Editing a minibinder against a DUF2283 protein

The target was a DUF2283 domain-containing protein from the bacterial candidate phyla. Its binding site combined a largely hydrophobic set of strand residues with neighbouring loops and a helical stretch, where leucines sat among lysines and a glutamate.

The target sequence: MKLFYDHIADSLSITFKEGEVEETREIAPEVNLDVDKNGVPLYLEIIGAAEKLGKEKLGELLIQNWNYDLQKAPVQRATA

The starting design, a 70-residue minibinder that met the site with two helices: NRRRSGLSLRQLRYIREIFEILMGRMEPQIAAARARSGSAAGREEERLVRAVYSGLEELRDDVIAEIEAQ

Co-folded model of the target and the binder:
Amino acid sequence: MKLFYDHIADSLSITFKEGEVEETREIAPEVNLDVDKNGVPLYLEIIGAAEKLGKEKLGELLIQNWNYDLQKAPVQRATA
Amino acid sequence: NRRRSGLSLRQLRYIREIFEILMGRMEPQIAAARARSGSAAGREEERLVRAVYSGLEELRDDVIAEIEAQ
Repeated sequence: MKLFYDHIADSLSITFKEGEVEETREIAPEVNLDVDKNGVPLYLEIIGAAEKLGKEKLGELLIQNWNYDLQKAPVQRATA
Repeated sequence: NRRRSGLSLRQLRYIREIFEILMGRMEPQIAAARARSGSAAGREEERLVRAVYSGLEELRDDVIAEIEAQ
């Protein structure tokens, strides 16, 4: 899973799952969802991200590209 | 073993907040789609928006778990 902020376009992109896009839907004002042929969410795009989310939060993200793999359990409690 | 992101606690909290804000913005869209659920189109829209909410929720939970692991 990936989270990218494009500061030129002021758009935040979230990848839920890599796949071939069958359809793109605007599911909320300036929020677009790409789905595959089975209706599975692939990519979410938030346009006008600074207004919606806050410039300082997005600015902190620009320092590093963030990768999160939704398909895995990225955190397991340390148990014996 | 699972690999961690290498992000700071502050960065992780900001990501959590971003997902929470996005989830909050999806709630009225779920409600709007439910108001149209008498049609097949409205039911499909509700299914899509709920799937996005669930995906965001899973990401938010993964971030919370990483915060707690630090």

Every structure and binding outcome here was predicted, with no laboratory measurement behind it. In each round a script edited the running best, and the edits were kept only if the variant came out ahead. Edited residues always belong to the binder.

Round one tried Ile21Leu + Glu58Ser. Ile21, in the first helix, rested on target Leu53, while Glu58, in the second, had no lasting contact. The pair yielded a much looser predicted binder, with no reliable placement on the target. The shape of isoleucine may have mattered, or serine may have weakened the helix, but the two effects could not be separated.

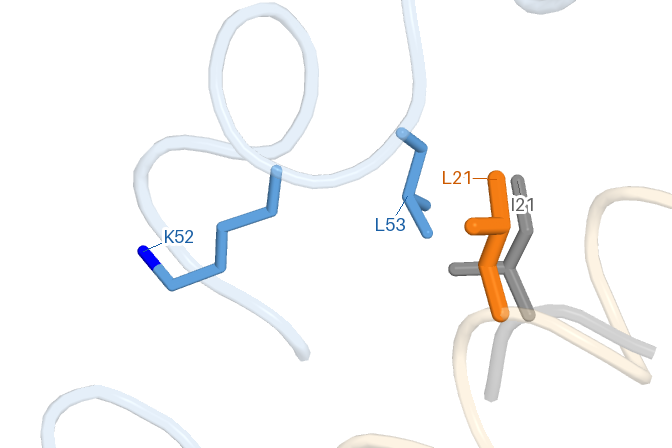
Ile21Leu, with the old side chain in gray, the new one in orange, and target Lys52 and Leu53 in blue. Here and below, any dashes link polar atoms that lie close in one sampled model; a bond that most other predictions lack is treated as absent in the text.

Round two made Leu7Gly in a loop, where the leucine grazed target Gln64. The computed verdict was strongly destabilizing for binding. Glycine held no steady contact, and the binder shifted position. So light a contact hardly explained the loss, though extra backbone flexibility might have contributed.

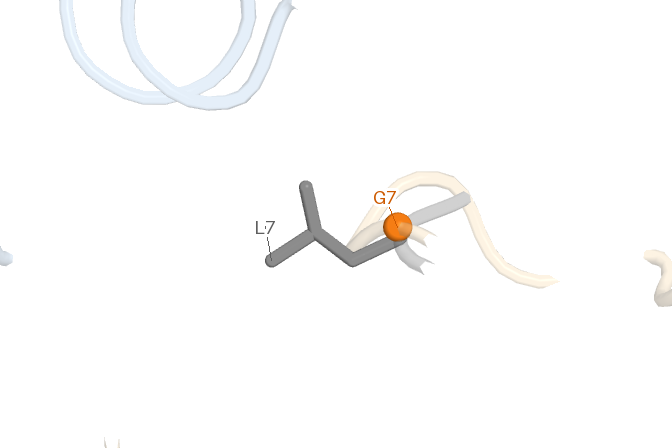
Leu7Gly, with the old binder laid onto the new pose and no target residue near enough to draw.

Round three brought Arg4Ile + Tyr14Phe. Loop residue Arg4 had no regular partner, and Tyr14, in the first helix, lay against target Lys57 and Glu60. Relative to the running best, predicted affinity fell sharply, and the binding position became uncertain. Removing a hydroxyl beside charged residues could have hurt, as could losing the loop's charge.

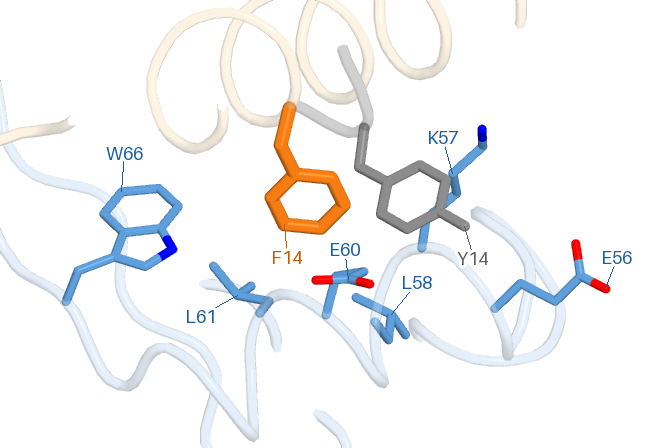
Tyr14Phe among target residues including Lys57, Glu60 and Leu61.

Round four tested Glu45Gln, at a second-helix position with no steady hold on the target. The variant behaved as an improved binder in the prediction and became the running best. Gln45 formed a hydrogen bond to the backbone of target Ile27. Glutamine's amide can donate a hydrogen bond, which charged glutamate cannot, and that probably explained the gain.

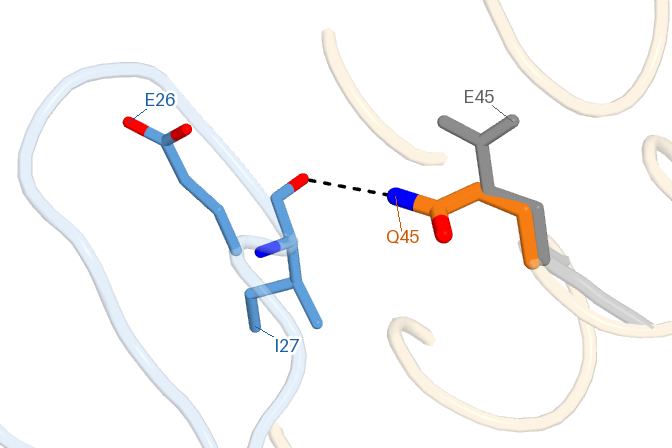
Glu45Gln beside target Glu26 and Ile27, with the old binder laid onto the new pose.

Round five made Val52Ile in the second helix, where valine nestled among target Phe16, Ile27, Leu33 and Leu44. The edit yielded a far looser modelled binder that could not be placed with confidence. Isoleucine is only one carbon larger, suggesting that this hydrophobic cluster had little room to spare.

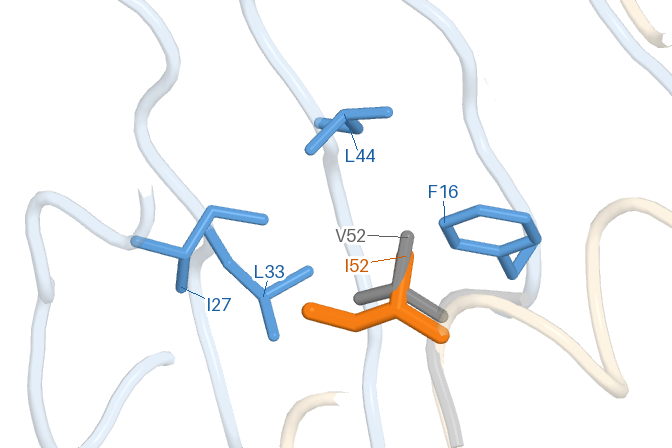
Val52Ile with target Phe16, Ile27, Leu33 and Leu44.

Round six combined Ser5Thr + Leu48Val. Loop residue Ser5 touched target Tyr68, and Leu48, in the second helix, leaned on target Arg25 and Leu33. The change was predicted to destabilize binding severely, leaving no dependable pose. Valine is shorter than leucine and branches nearer the backbone, so it may have fitted poorly, although the loop edit could have shared the blame.

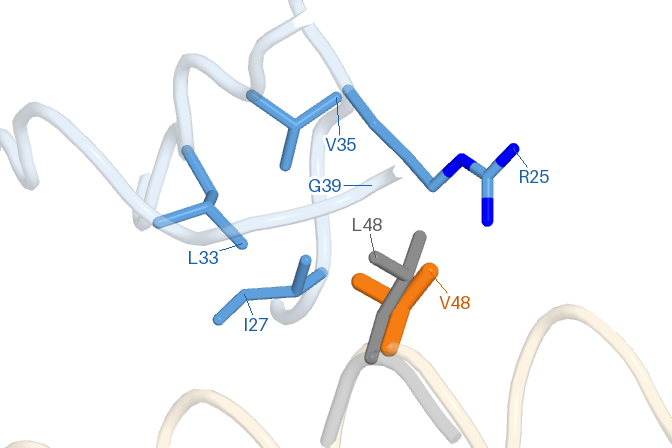
Leu48Val near target Arg25, Ile27 and Leu33.

Round seven considered Phe19Tyr, at a first-helix ring that pressed on target Leu3 and Ile14. Expected affinity dropped far below that of the running best, and no convincing bound arrangement emerged. Tyrosine adds just a hydroxyl, but burying that group among hydrophobic side chains without a hydrogen-bond partner was a plausible cost.

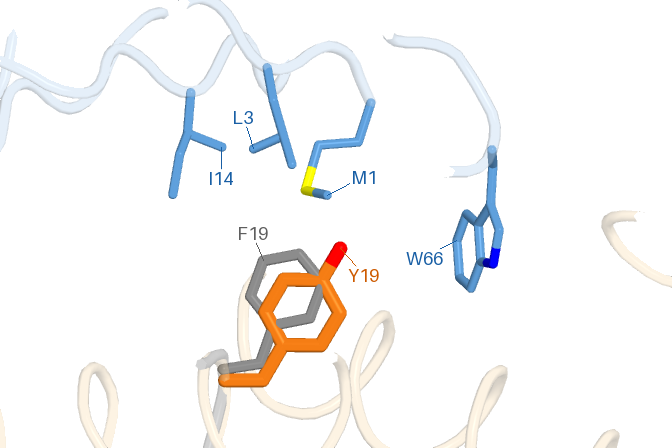
Phe19Tyr with target Met1, Leu3, Ile14 and Trp66.

Round eight paired Leu7Lys + Ile18Val. In the running best, Leu7 lay on target Tyr68, and first-helix Ile18 met target Leu53 and Lys57. The variant was modelled as a compromised binder. Lys7 reached target Trp66 as well as Tyr68, while Val18 kept Leu53 but lost Lys57. Thinner packing at position 18 may have outweighed the added loop contact.

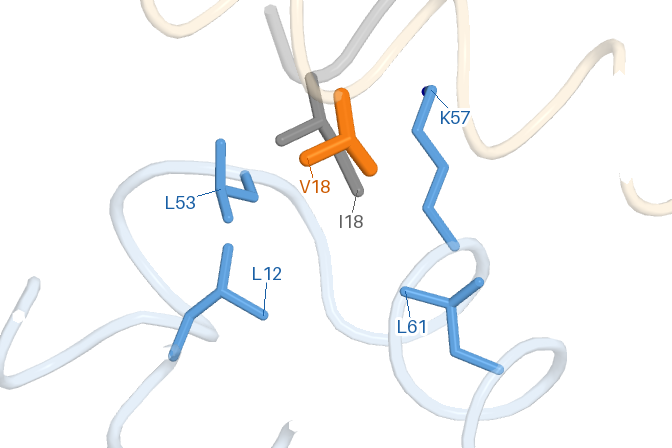
Ile18Val with target Leu12, Leu53, Lys57 and Leu61.

Round nine applied Ala51Gly + Val52Ile to the second helix. Ala51 sat against target Pro41, and Val52 against target Phe16, Ile27, Leu33 and Leu44. Together the edits gave a much looser predicted binder with no trustworthy placement. Val52Ile had done that alone, and trimming its neighbour to glycine evidently offered no rescue.

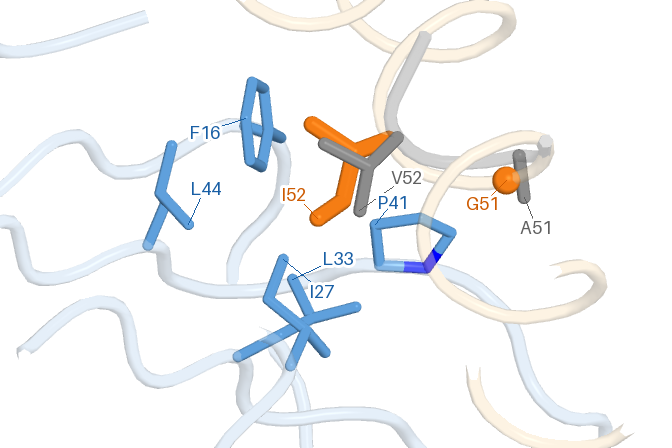
Ala51Gly + Val52Ile with target Phe16, Ile27, Leu33, Pro41 and Leu44.

Round ten tried Ser5Phe, replacing the loop serine that touched target Tyr68. The predicted verdict was destabilizing for binding. Aromatic rings can stack, but Phe5 found no lasting contact with the tyrosine or any other target residue. Perhaps the bulky ring could not sit where serine had.

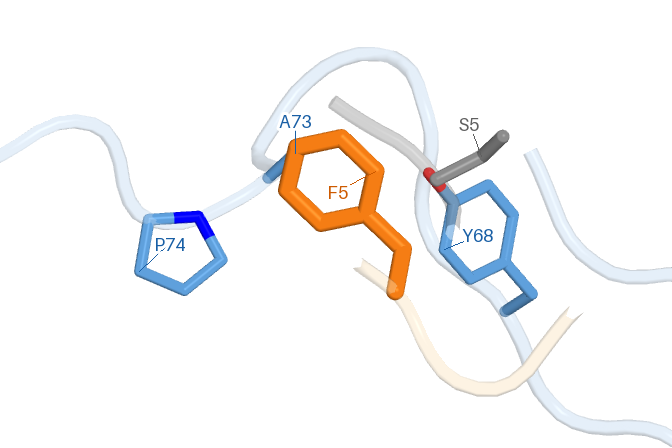
Ser5Phe with target Tyr68, Ala73 and Pro74.

Round eleven introduced Gln29Glu + Leu59Phe. Gln29, in the first helix, touched target Ala28, and Leu59, in the second, touched target Phe16. Computed affinity rose, and both edits joined Gln45 in the running best. Glu29 stayed on Ala28, while Phe59 spread across target Met1, Ile14 and Phe16. Broader hydrophobic packing might have helped here, but so might the new negative charge.

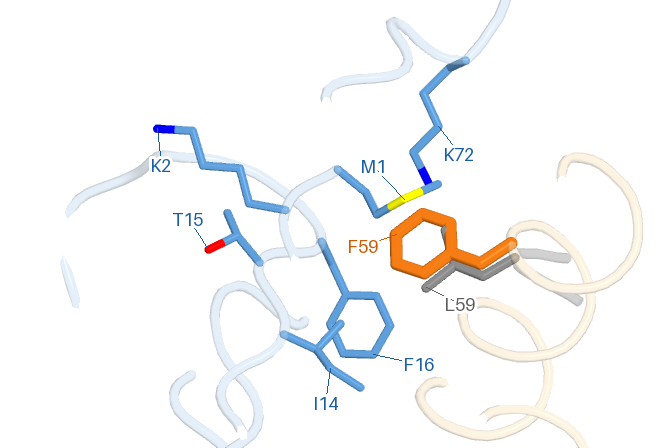
Leu59Phe among target residues including Met1, Ile14 and Phe16.

Round twelve made Leu48Ile, where leucine lay against target Arg25 and Leu33. In the prediction, the variant behaved as a badly compromised binder. Ile48 kept only the arginine contact. Binder Val52 picked up target Pro41, but binder Gln45 and Arg47 lost their hydrogen bonds to the target backbone at Ile27 and Gly39, respectively. As with valine earlier, branching close to the backbone seemed to disturb how this helix sat.

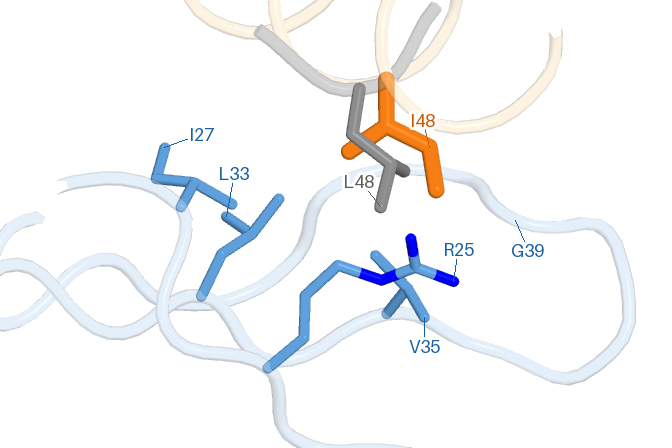
Leu48Ile with target Arg25, Ile27, Leu33, Val35 and Gly39.

Round thirteen tested Ala51Leu + Val52Leu. Ala51 rested on target Pro41, and Val52 on target Ile27, Leu33 and Leu44. The edits yielded a far looser computed binder. Both leucines kept those partners, and Leu52 added target Phe16. Binder Glu44 even gained a salt bridge to target Arg25, and binder Glu66 a hydrogen bond to target Tyr68. However, binder Phe19 left target Leu3, and binder Arg47 lost its backbone bond to target Gly39. The added bulk may have forced a poorer overall fit despite the new contacts.

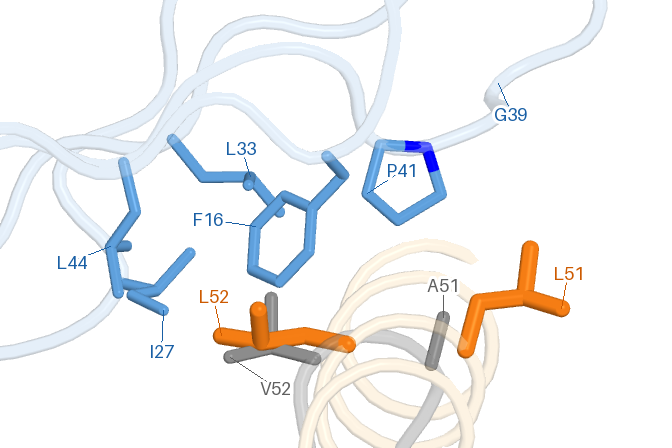
Ala51Leu + Val52Leu near target Phe16, Ile27, Leu33, Pro41 and Leu44.

Round fourteen applied Glu29Arg + Phe59Leu. Glu29 touched target Ala28, and Phe59 covered target Met1, Ile14 and Phe16. The change was modelled as destabilizing for binding. Arg29 still met Ala28, Leu59 touched target Phe16 and Leu70, and binder Ile18 gained target Leu61. Either the charge reversal or the altered packing could have been responsible.

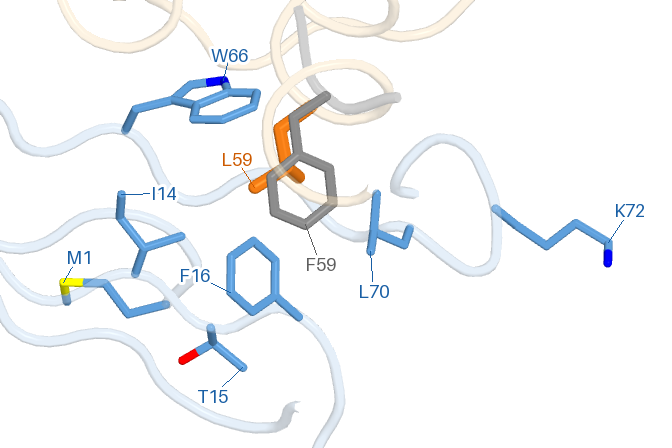
Phe59Leu among target residues including Met1, Ile14, Phe16 and Leu70.

Round fifteen considered Glu29Ile + Val52Ile. The glutamate sat by target Ala28, and the valine among target Ile27, Leu33 and Leu44. Against the running best, predicted affinity was greatly lowered, and the pose was unresolved. This matched the other variants carrying Ile52, so it revealed little about position 29.

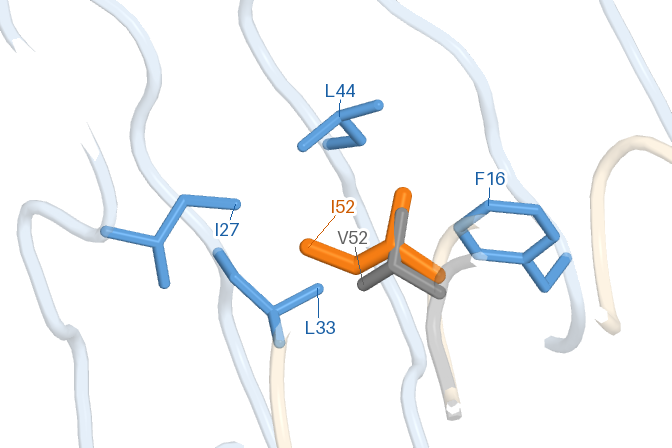
Val52Ile beside target Phe16, Ile27, Leu33 and Leu44.

Round sixteen tried Tyr14Asn + Phe59Gly. Tyr14 lay along target Lys57 and Glu60, and Phe59 on target Met1, Ile14 and Phe16. The variant was predicted to be an improved binder, and both edits were carried forward. Asn14 retained Lys57, while Gly59 only brushed Met1. The contacts did not explain the gain. A small polar residue may have suited the charged patch, but neither edit was tested alone.

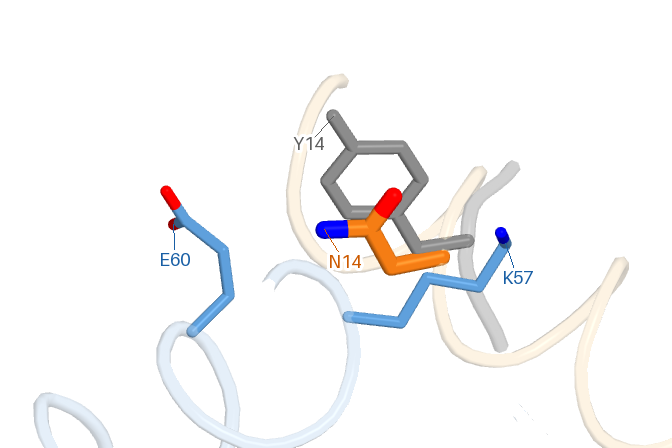
Tyr14Asn with target Lys57 and Glu60.

Round seventeen made Phe19Arg + Leu22Ile in the first helix. Phe19 now rested on target Met1 and Leu3, and Leu22 on target Ile46 and Leu53. The pair yielded a much looser predicted binder with no credible position on the target. A charge in hydrophobic surroundings was a likely cause, echoing the tyrosine result, though reshaping position 22 may also have hurt.

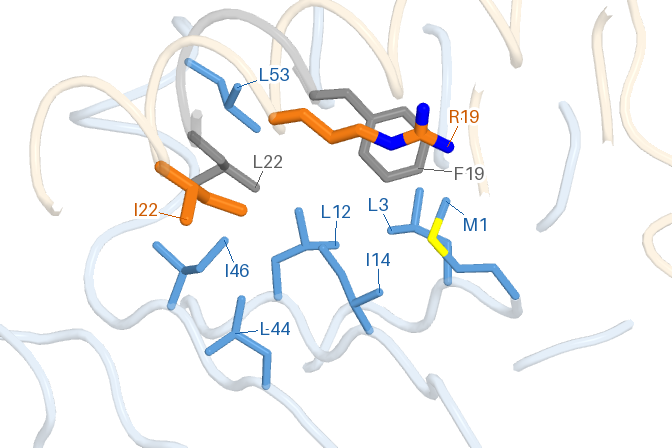
Phe19Arg + Leu22Ile near target Met1, Leu3, Ile14, Ile46 and Leu53.

Round eighteen tested Leu22Ala, at the same leucine against target Ile46 and Leu53. The computed verdict was destabilizing for binding. Alanine scarcely reached either partner, and packing was also lost between binder Arg10 and target Glu60, and between binder Ile18 and target Leu53. Leucine's reach apparently helped seat the first helix.

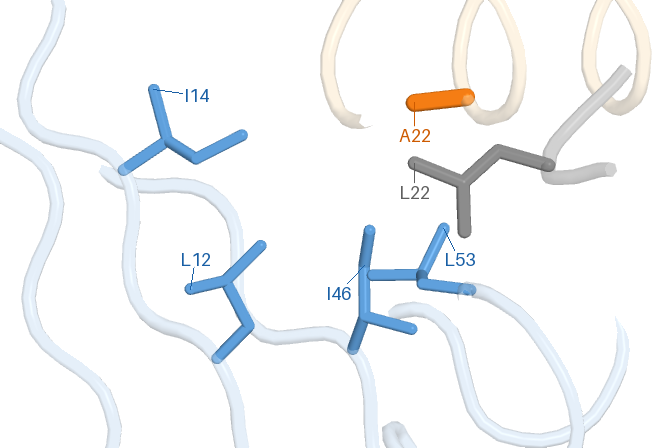
Leu22Ala with target Leu12, Ile14, Ile46 and Leu53.

Round nineteen brought Ala51Ile + Leu56Ala to the second helix, where Ala51 touched target Pro41 and Leu56 touched target Phe16. Expected affinity fell steeply relative to the running best. Ile51 stayed on Pro41, but Ala56 only skimmed Phe16. Binder Asn14, Ile15 and Ile21 gained target Glu60, Leu3 and Lys57, respectively, while binder Leu22 lost target Leu53. Adding bulk at one spot and removing it at another may have tilted the binder.

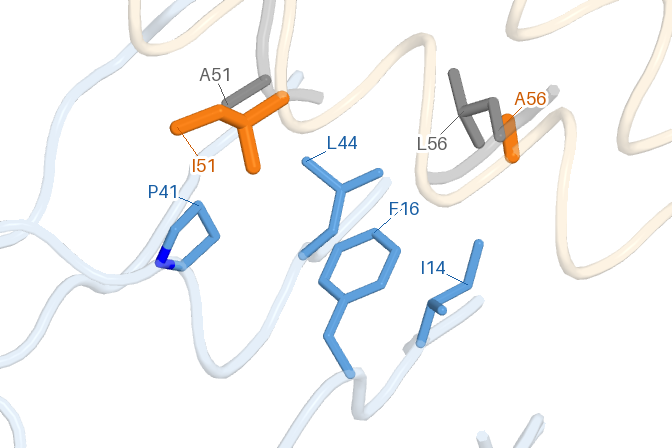
Ala51Ile + Leu56Ala with target Ile14, Phe16, Pro41 and Leu44.

The overall best was the design from round sixteen, which differed from the start by Tyr14Asn + Gln29Glu + Glu45Gln + Leu59Gly. It was predicted to bind far better than the starting design, with a confidently modelled interface.

Its sequence: NRRRSGLSLRQLRNIREIFEILMGRMEPEIAAARARSGSAAGREQERLVRAVYSGLEEGRDDVIAEIEAQ

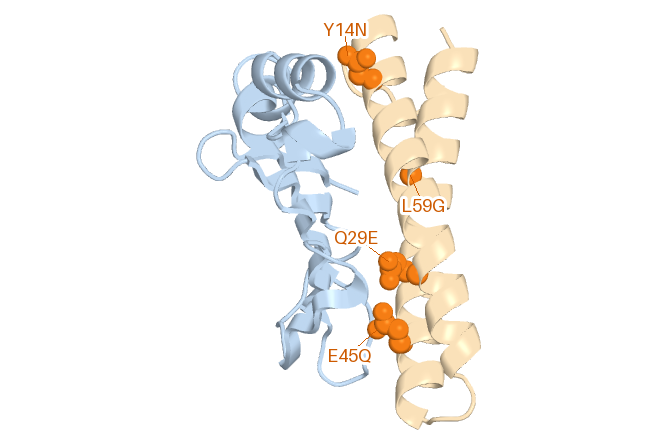
The whole final complex, with the target in pale blue, the binder in pale orange, and side chains that differ from the start as orange spheres.

For this target, the predictions favored a hydrophobic core of closely matched shapes. On the binder's first helix, that meant a nonpolar ring at Phe19 against target Met1 and Leu3, and full-sized aliphatic side chains at Ile18, Ile21 and Leu22 around target Leu53. On the second, it meant Leu48 against target Arg25 and Leu33, a small Ala51 at target Pro41, a compact Val52 in the hydrophobic cluster, and Leu56 on target Phe16. The evidence was firmest for positions 19, 22, 48 and 52, each of which was edited alone.

Around that core, the predictions favored polar side chains, most clearly Gln45 with its hydrogen bond to the backbone of target Ile27. Binder Arg10 and Glu17 formed salt bridges with target Glu60 and Lys57, though neither was varied. Asn14, Glu29 and Gly59 were favored only within paired edits, and position 59 did not require a large side chain. The changes to avoid were polarity at 19, truncation at 22, branching near the backbone at 48, added bulk around 51 and 52, and, in the loop, phenylalanine at 5 or glycine at 7.